A nanobody and its variants against an AraC family transcriptional regulator

The starting design is a 116-residue nanobody (VHH) with no reliably predicted way of sitting on its target, an AraC family transcriptional regulator from Sphingomonadales. All structures and binding changes described here are computed, not observed in an experiment.

Target sequence, possibly a single domain of the protein: MRIEPEAVEAMRARSAIPRARRPWLPLLNAVLSLGEGRAELLRHSERAWASVTFSGSRHSIALAFSGAEAVAAGERFIAVLPEHEFAISRQLVADAAVTAVTHELLPEPRLTVEVEMLLLEEG

Starting nanobody sequence: QLQLVESGGGLVQAGGSMRLSCAASGTISKKAKGWHRQAPGKQRELVAKILKWPTHYDDSVKGRFTISRDNTKNTVYLQMNSLKVEDTAVYYCTAVFVRSDGPDYWGQGTQVTVSS

Structure prediction before any mutation:
Amino acid sequence: MRIEPEAVEAMRARSAIPRARRPWLPLLNAVLSLGEGRAELLRHSERAWASVTFSGSRHSIALAFSGAEAVAAGERFIAVLPEHEFAISRQLVADAAVTAVTHELLPEPRLTVEVEMLLLEEG
Amino acid sequence: QLQLVESGGGLVQAGGSMRLSCAASGTISKKAKGWHRQAPGKQRELVAKILKWPTHYDDSVKGRFTISRDNTKNTVYLQMNSLKVEDTAVYYCTAVFVRSDGPDYWGQGTQVTVSS
Repeated sequence: MRIEPEAVEAMRARSAIPRARRPWLPLLNAVLSLGEGRAELLRHSERAWASVTFSGSRHSIALAFSGAEAVAAGERFIAVLPEHEFAISRQLVADAAVTAVTHELLPEPRLTVEVEMLLLEEG
Repeated sequence: QLQLVESGGGLVQAGGSMRLSCAASGTISKKAKGWHRQAPGKQRELVAKILKWPTHYDDSVKGRFTISRDNTKNTVYLQMNSLKVEDTAVYYCTAVFVRSDGPDYWGQGTQVTVSS
């Protein structure tokens, strides 16, 4: 019996259900690496997703780049994200999009970037 | 506007070959696509899907059909060889959006008719 996201029918918790692995952790590490180590992770949420063709998860991620050097890294992050080829075991990043950018100047330059990503399970 | 446009359908004799194309526009995902078909009086069925690589073929088309894509044109193909009369159907391309919570995005379909 496999534990699946938002299946048609929720089954009662079984006695010794194994703890879920954290499949999102490799994703977050890859995203932070794309930010060149200059991003602060502000938020991450994950929800199960499926369609008639595909199944996987959606991820909402918010990052902050504070200081002039970090803002420059954030600008590069925004430019490369949509075409970046993520290498995450057993999952495909099918799409990634920047959904919001906020640039603040005081007390120091700060770029906040919100990202939506769709991860699909390889069959 | 965001859309998928199928092309390449038509009439072909059994044993023949045909290639379908699905061109995508806008922000539709470039990496995850699929083909479905619906024969007259039947339910729509998944034919093939491609993530980074082809990940699924229906048993009835394995060895005869090949899904592929050209990311520089944001286009997905379905190469259909050794066509049979039972392959007659409307073929639909599908894709997903990162920003949408809705179902798969579907094209208008292209008719494939295989004559004996």

Residues are numbered sequentially along each chain, not by an antibody scheme. Each variant is made from, and compared with, the best design so far, called the reference.

1. Where does the p.Thr94Gln variant stand relative to the reference in binding the target? Prediction: Behind the reference. The edit replaces a short, branched side chain in the binder's CDR3 with a longer, flexible amide. Neither design can be placed on the target with confidence, so contacts cannot explain the difference. The starting design remains the reference.

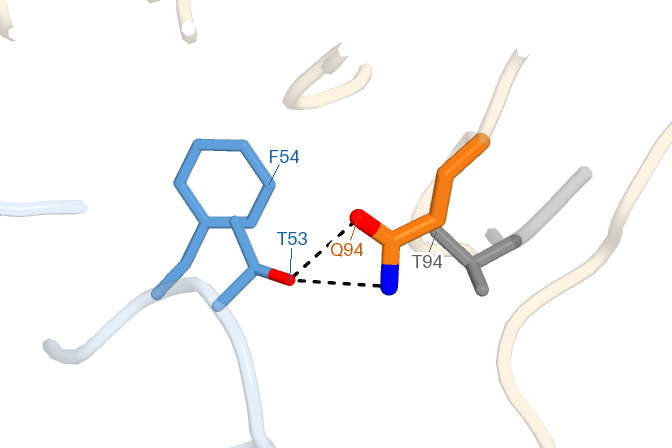
The p.Thr94Gln edit, with the old side chain in gray, the new one in orange, and target Thr53 and Phe54 in blue. Only one of the repeated predictions is pictured each time, with dashes for its possible hydrogen bonds; a bond that most other predictions lack is treated as absent in the text.

2. Could p.Pro54Tyr give the binder a tighter hold on the target? Prediction: Yes, a far tighter hold. With tyrosine at this CDR2 position, the binder gains a well-defined placement. Binder Tyr54 rests against target Phe54, Leu92 and Glu122 and hydrogen-bonds to the backbone of target Gly123. A ring with a polar tip plausibly suits this site, where hydrophobic side chains lie beside an available backbone group. This variant becomes the reference.

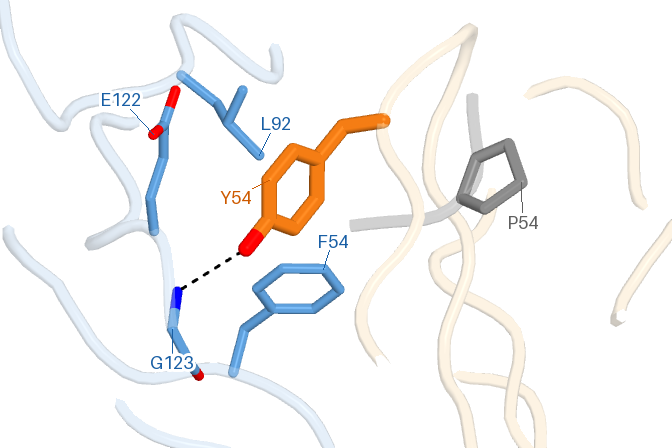
The p.Pro54Tyr edit with target Phe54, Leu92, Glu122 and Gly123.

3. How does p.Arg99Tyr change binding to the target? Prediction: It erodes binding. In CDR3, binder Arg99 forms a salt bridge with target Asp95, and its backbone hydrogen-bonds to target Arg58. Tyrosine instead hydrogen-bonds to target Asp95 and the Ala96 backbone, and also touches Ala97 and Glu116. The binder shifts, and its Tyr54 parts from target Phe54. The new contacts apparently do not repay the lost charge pair and the rearrangement, so Arg99 stays.

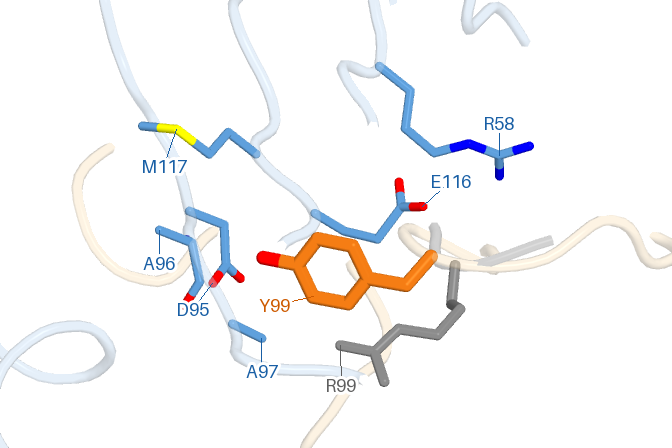
The p.Arg99Tyr edit with target Arg58, Asp95, Ala96, Ala97 and Glu116.

4. Is the p.Asp104Leu variant a stronger binder? Prediction: No, it is a far weaker binder. Binder Asp104, in CDR3, lies against target Ser51 and Val52, whereas the leucine variant has no dependable placement. Leucine branches much as aspartate does but is bulkier and nonpolar, which suggests that this spot beside the target loop prefers a compact polar group. The edit is dropped.

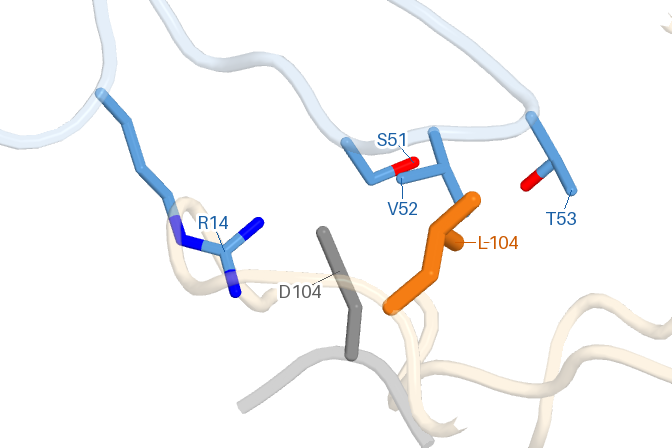
The p.Asp104Leu edit with target Arg14, Ser51, Val52 and Thr53.

5. Where does p.Gly34His place the binder relative to the reference? Prediction: Far behind it. Binder Gly34, in CDR1, only grazes target Thr53, yet with histidine there the modelled complex loses its definition. A glycine with little contact can matter because of the space it leaves, and an imidazole ring may crowd the target loop. Gly34 is kept.

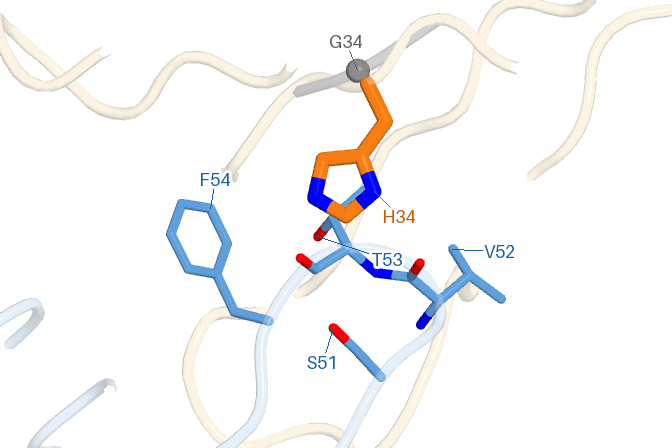
The p.Gly34His edit beside target Ser51, Val52, Thr53 and Phe54.

6. Could p.Ala32Gln tighten the binder's hold? Prediction: No, the hold is far looser. In CDR1, the methyl group of binder Ala32 meets target Phe54. The glutamine variant finds no convincing position on the target, probably because a long polar side chain fits poorly into a close hydrophobic contact. The reference is unchanged.

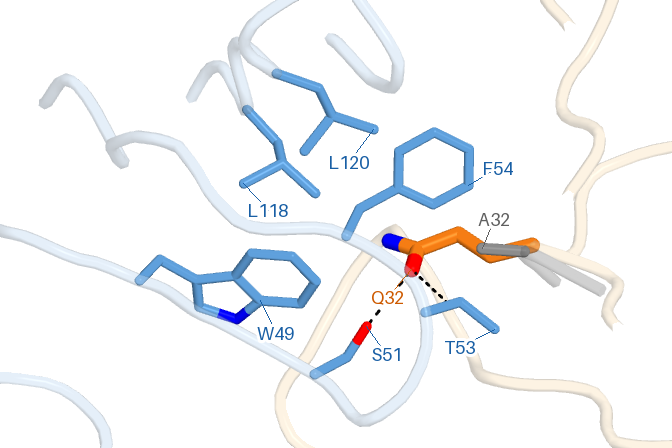
The p.Ala32Gln edit with target Trp49, Phe54, Leu118 and Leu120.

7. What does p.Val96Met do to binding? Prediction: It erodes binding severely. Binder Val96, in CDR3, nestles against target Trp49 and Ser51, and with methionine the binder's placement becomes uncertain. Both residues are hydrophobic, so shape is the likelier issue: valine is short and branched near the backbone, while methionine is long and flexible. Val96 stays.

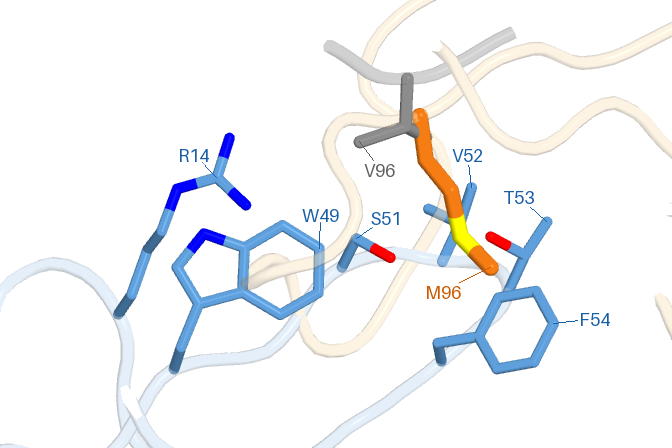
The p.Val96Met edit with target Trp49, Ser51 and neighbouring residues.

8. Does p.Gly34Asp make a stronger binder? Prediction: No, a far weaker one. The light touch of binder Gly34 on target Thr53 again gives way to an unresolved complex. Aspartate and histidine differ in size and charge yet fare alike, which points to a lack of room at this CDR1 position, or to a backbone shape that favors glycine. The edit is set aside.

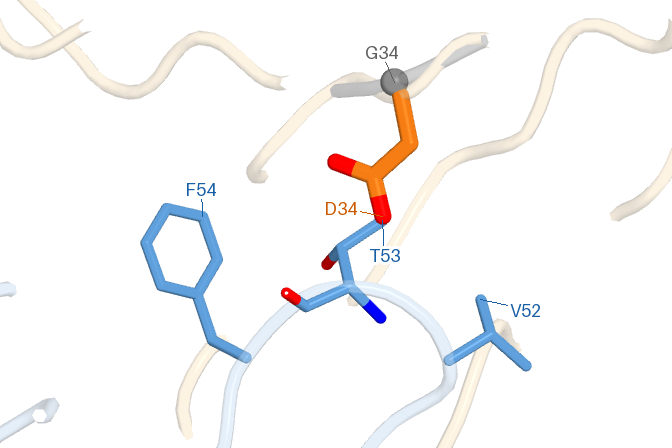
The p.Gly34Asp edit beside target Val52, Thr53 and Phe54.

9. Where does the p.Ala32Gly variant rank against the reference? Prediction: Behind it. Without the methyl group, this CDR1 residue only brushes target Phe54, and binder Tyr54 also loses contact with that residue. New contacts, including binder Leu51 with target Leu120 and binder Trp53 with target Glu85, do not appear to compensate. Taken with the glutamine variant, this suggests a space sized for a small side chain. Ala32 is retained.

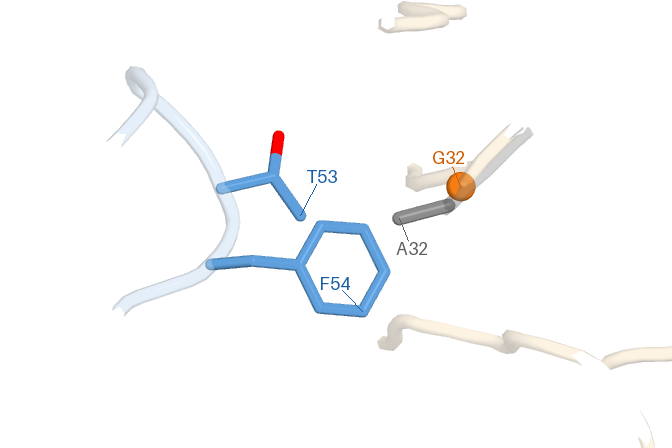
The p.Ala32Gly edit with target Thr53 and Phe54.

10. Could p.Lys49Phe give the binder a firmer grip? Prediction: No, a far looser grip. Binder Lys49, in CDR2, lies along target Thr53 and Phe54 and hydrogen-bonds to the backbones of target Thr53 and Gly123. With phenylalanine, no trustworthy arrangement emerges. The ring offers hydrophobic surface but no hydrogen-bond donor, so losing those backbone links is a likely cause. Lys49 stays.

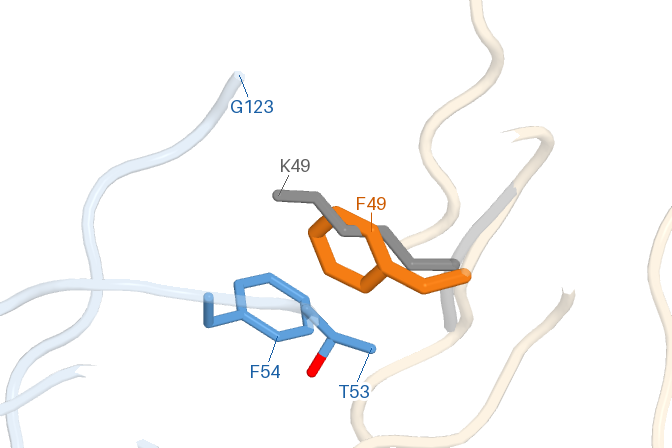
The p.Lys49Phe edit with target Thr53, Phe54 and Gly123.

11. How does p.Asp104Tyr affect binding? Prediction: It erodes binding greatly. Binder Asp104 fits against target Ser51 and Val52, but tyrosine at this CDR3 position leaves the complex poorly defined. Its hydroxyl evidently cannot stand in for the carboxylate. As with leucine, added bulk, lost charge or both may be responsible. The reference keeps Asp104.

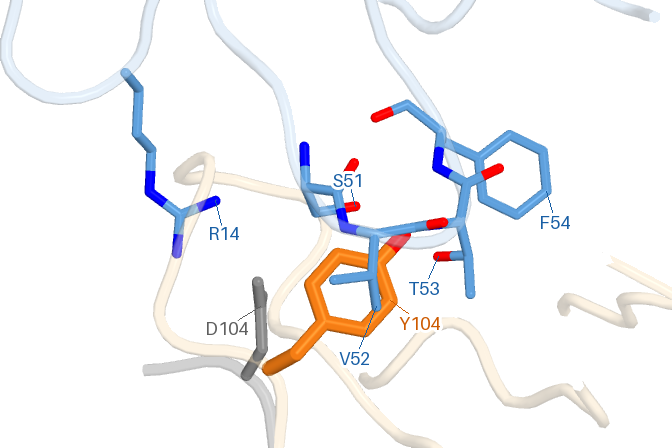
The p.Asp104Tyr edit with target Arg14 and the loop from Ser51 to Phe54.

12. Is the p.Tyr54Phe variant a stronger binder? Prediction: No, it is far weaker. The edit removes only the hydroxyl of binder Tyr54 in CDR2. The ring that meets target Phe54, Leu92 and Glu122 in the reference is still present, yet the binder can no longer be positioned reliably. This implies that the hydrogen bond to the target Gly123 backbone is a major part of the tyrosine's contribution. Tyr54 is kept.

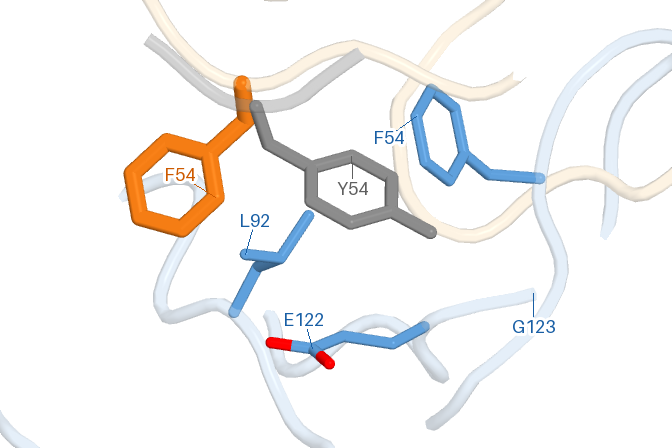
The p.Tyr54Phe edit with target Phe54, Leu92, Glu122 and Gly123.

13. Where does the p.Lys33Ile variant stand relative to the reference? Prediction: Ahead of it. Whether lysine or isoleucine, this CDR1 residue makes only glancing contact with target Thr53, so the contacts do not explain the gain. One possibility is that a branched side chain steadies the backbone between binder Ala32 and Gly34. The new reference carries p.Lys33Ile together with p.Pro54Tyr.

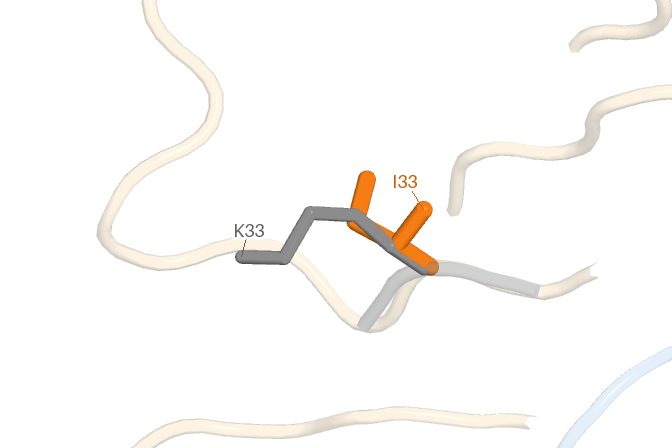
The p.Lys33Ile edit, with no target residue near enough to be drawn.

14. Could p.Phe97Ser give a tighter hold on the target? Prediction: No, a far looser hold. Binder Phe97, in CDR3, merely skims target Trp49, while serine hydrogen-bonds to target Asp95. However, the binder moves. Despite some new contacts, its His36 and Lys49 lose their hydrogen bonds to the backbones of target Val52 and Gly123, respectively, and its Leu51 leaves target Phe54. The phenylalanine may therefore support the shape of the binding surface, and it stays.

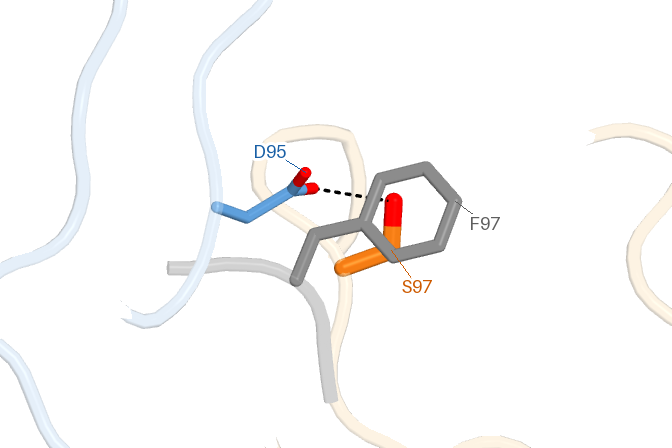
The p.Phe97Ser edit with target Asp95.

15. How does p.Tyr54Lys change binding? Prediction: It erodes binding sharply. Lysine at this CDR2 position scarcely reaches target Glu122 and Gly123, giving up the tyrosine's hydrogen bond and its contact with target Phe54 and Leu92. The binder settles differently, gaining a salt bridge from its Lys31 to target Asp95 but losing the bond from its Lys49 to target Gly123. Together with the proline and phenylalanine results, this suggests that ring and hydroxyl are both needed. The edit is dropped.

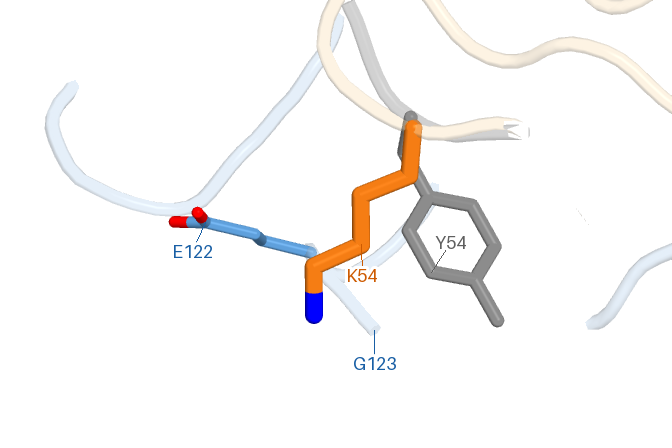
The p.Tyr54Lys edit with target Glu122 and Gly123.

16. Is the p.Lys49Leu variant a stronger binder? Prediction: No, it is a much weaker binder. Leucine keeps hydrocarbon at this CDR2 position but cannot reproduce the lysine's hydrogen bonds to target Thr53 and Gly123, and the variant has no settled placement. Since leucine is smaller than phenylalanine and also fares badly, the missing amino group seems a better explanation than ring bulk. Lys49 is retained.

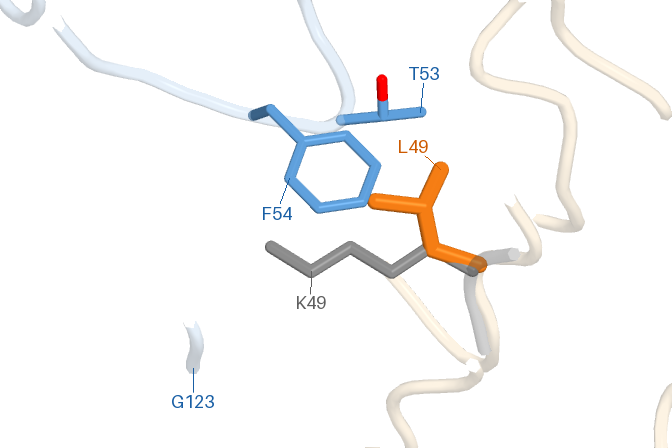
The p.Lys49Leu edit with target Thr53, Phe54 and Gly123.

17. Where does p.Asp101Trp leave the binder relative to the reference? Prediction: Behind it. Binder Asp101, in CDR3, forms salt bridges with target Arg47 and Arg58. Tryptophan trades these for contact with target Trp49 and Arg58, while binder Asp104 loses touch with target Ser51. This positively charged patch appears to reward an opposite charge more than a broad aromatic surface. Asp101 stays.

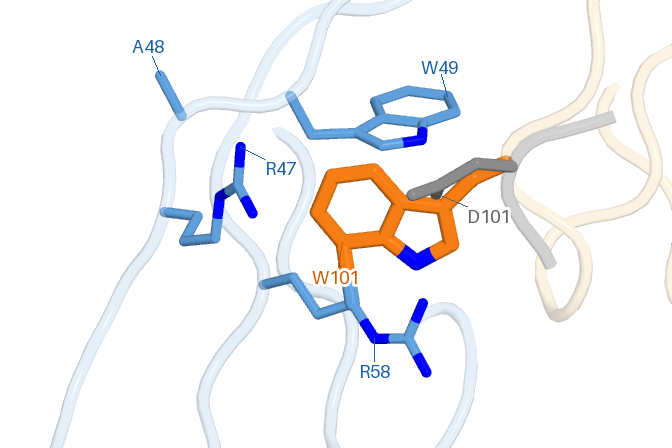
The p.Asp101Trp edit with target Arg47, Ala48, Trp49 and Arg58.

18. Could p.Lys31Tyr tighten the hold on the target? Prediction: Yes, the hold is tighter. Neither residue at this CDR1 position makes a lasting contact with the target, but the neighbouring binder Lys30 gains a salt bridge with target Asp95. The benefit may thus be indirect, with tyrosine helping the loop present Lys30 to its partner. The edit is carried forward into the reference.

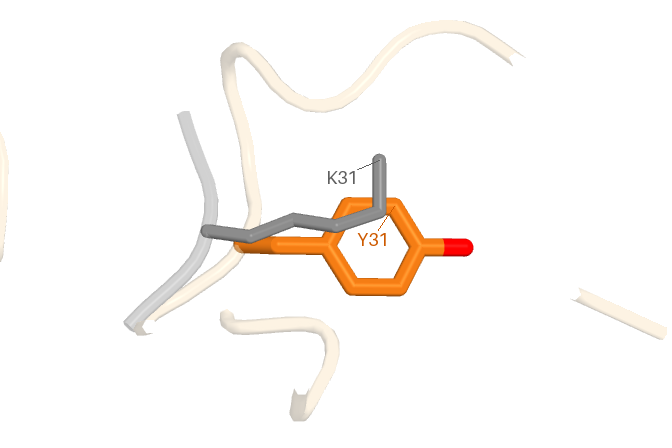
The p.Lys31Tyr edit, with no target residue near enough to be drawn.

19. What does p.Lys49Asn do to binding? Prediction: It erodes binding severely. With asparagine at this CDR2 position, the binder's location on the target becomes uncertain. Asparagine can donate hydrogen bonds, but it is shorter than lysine and uncharged, so it probably cannot link the backbones of target Thr53 and Gly123. Every replacement tried here is consistent with a need for lysine's reach and charged tip. The reference stands.

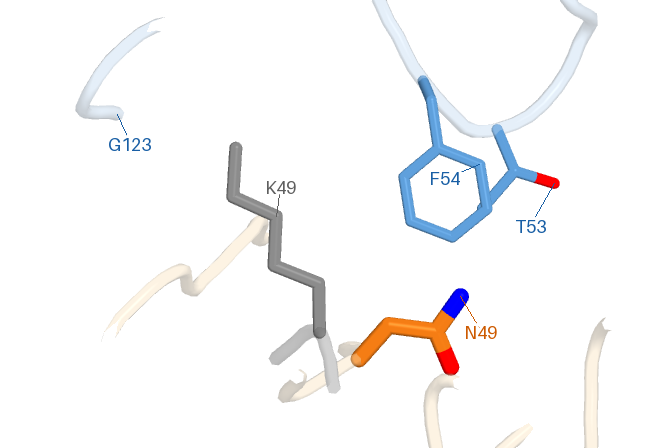
The p.Lys49Asn edit with target Thr53, Phe54 and Gly123.

The best design overall is variant 18, which carries p.Lys31Tyr, p.Lys33Ile and p.Pro54Tyr. It is predicted to bind far better than the starting design, and its interface is modelled with confidence.

Final nanobody sequence: QLQLVESGGGLVQAGGSMRLSCAASGTISKYAIGWHRQAPGKQRELVAKILKWYTHYDDSVKGRFTISRDNTKNTVYLQMNSLKVEDTAVYYCTAVFVRSDGPDYWGQGTQVTVSS

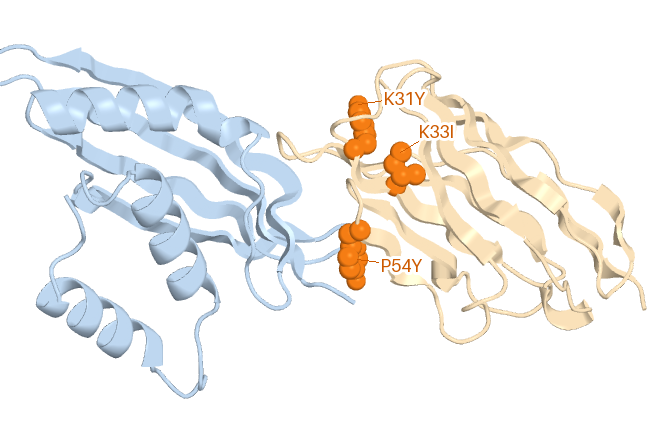
The whole final complex, with the target in pale blue, the binder in pale orange, and the side chains that differ from the start as orange spheres.

The predictions favor a binder that fits closely around the target loop from Ser51 to Phe54 and also reaches Gly123, at the end of the target chain shown. In CDR2, that calls for a long, positively charged donor at position 49 and a ring with a hydroxyl at position 54, supplied by lysine and tyrosine. Compact side chains are favored along the target loop: binder Ala32 against target Phe54, Gly34 beside target Thr53, Val96 against target Trp49 and Ser51, and the acidic Asp104 against target Ser51 and Val52. Binder His36, Thr94 and Trp106 also gather around target Val52, while binder Leu51 and Val98 cover hydrophobic residues on the target's strands, though of these only Thr94 is varied.

Along those strands, the predictions also favor matched charges, with binder Asp101 facing target Arg47 and Arg58, and binder Lys30 and Arg99 facing target Asp95. Binder Tyr31, Ile33 and Phe97 are preferred despite little or no direct contact, possibly because they shape the binding loops. The changes to avoid, according to the predictions, are adding bulk beside the target loop, trimming away Ala32's methyl or Phe97's ring, removing the groups that hydrogen-bond to the target backbone, and exchanging a salt bridge for aromatic contact.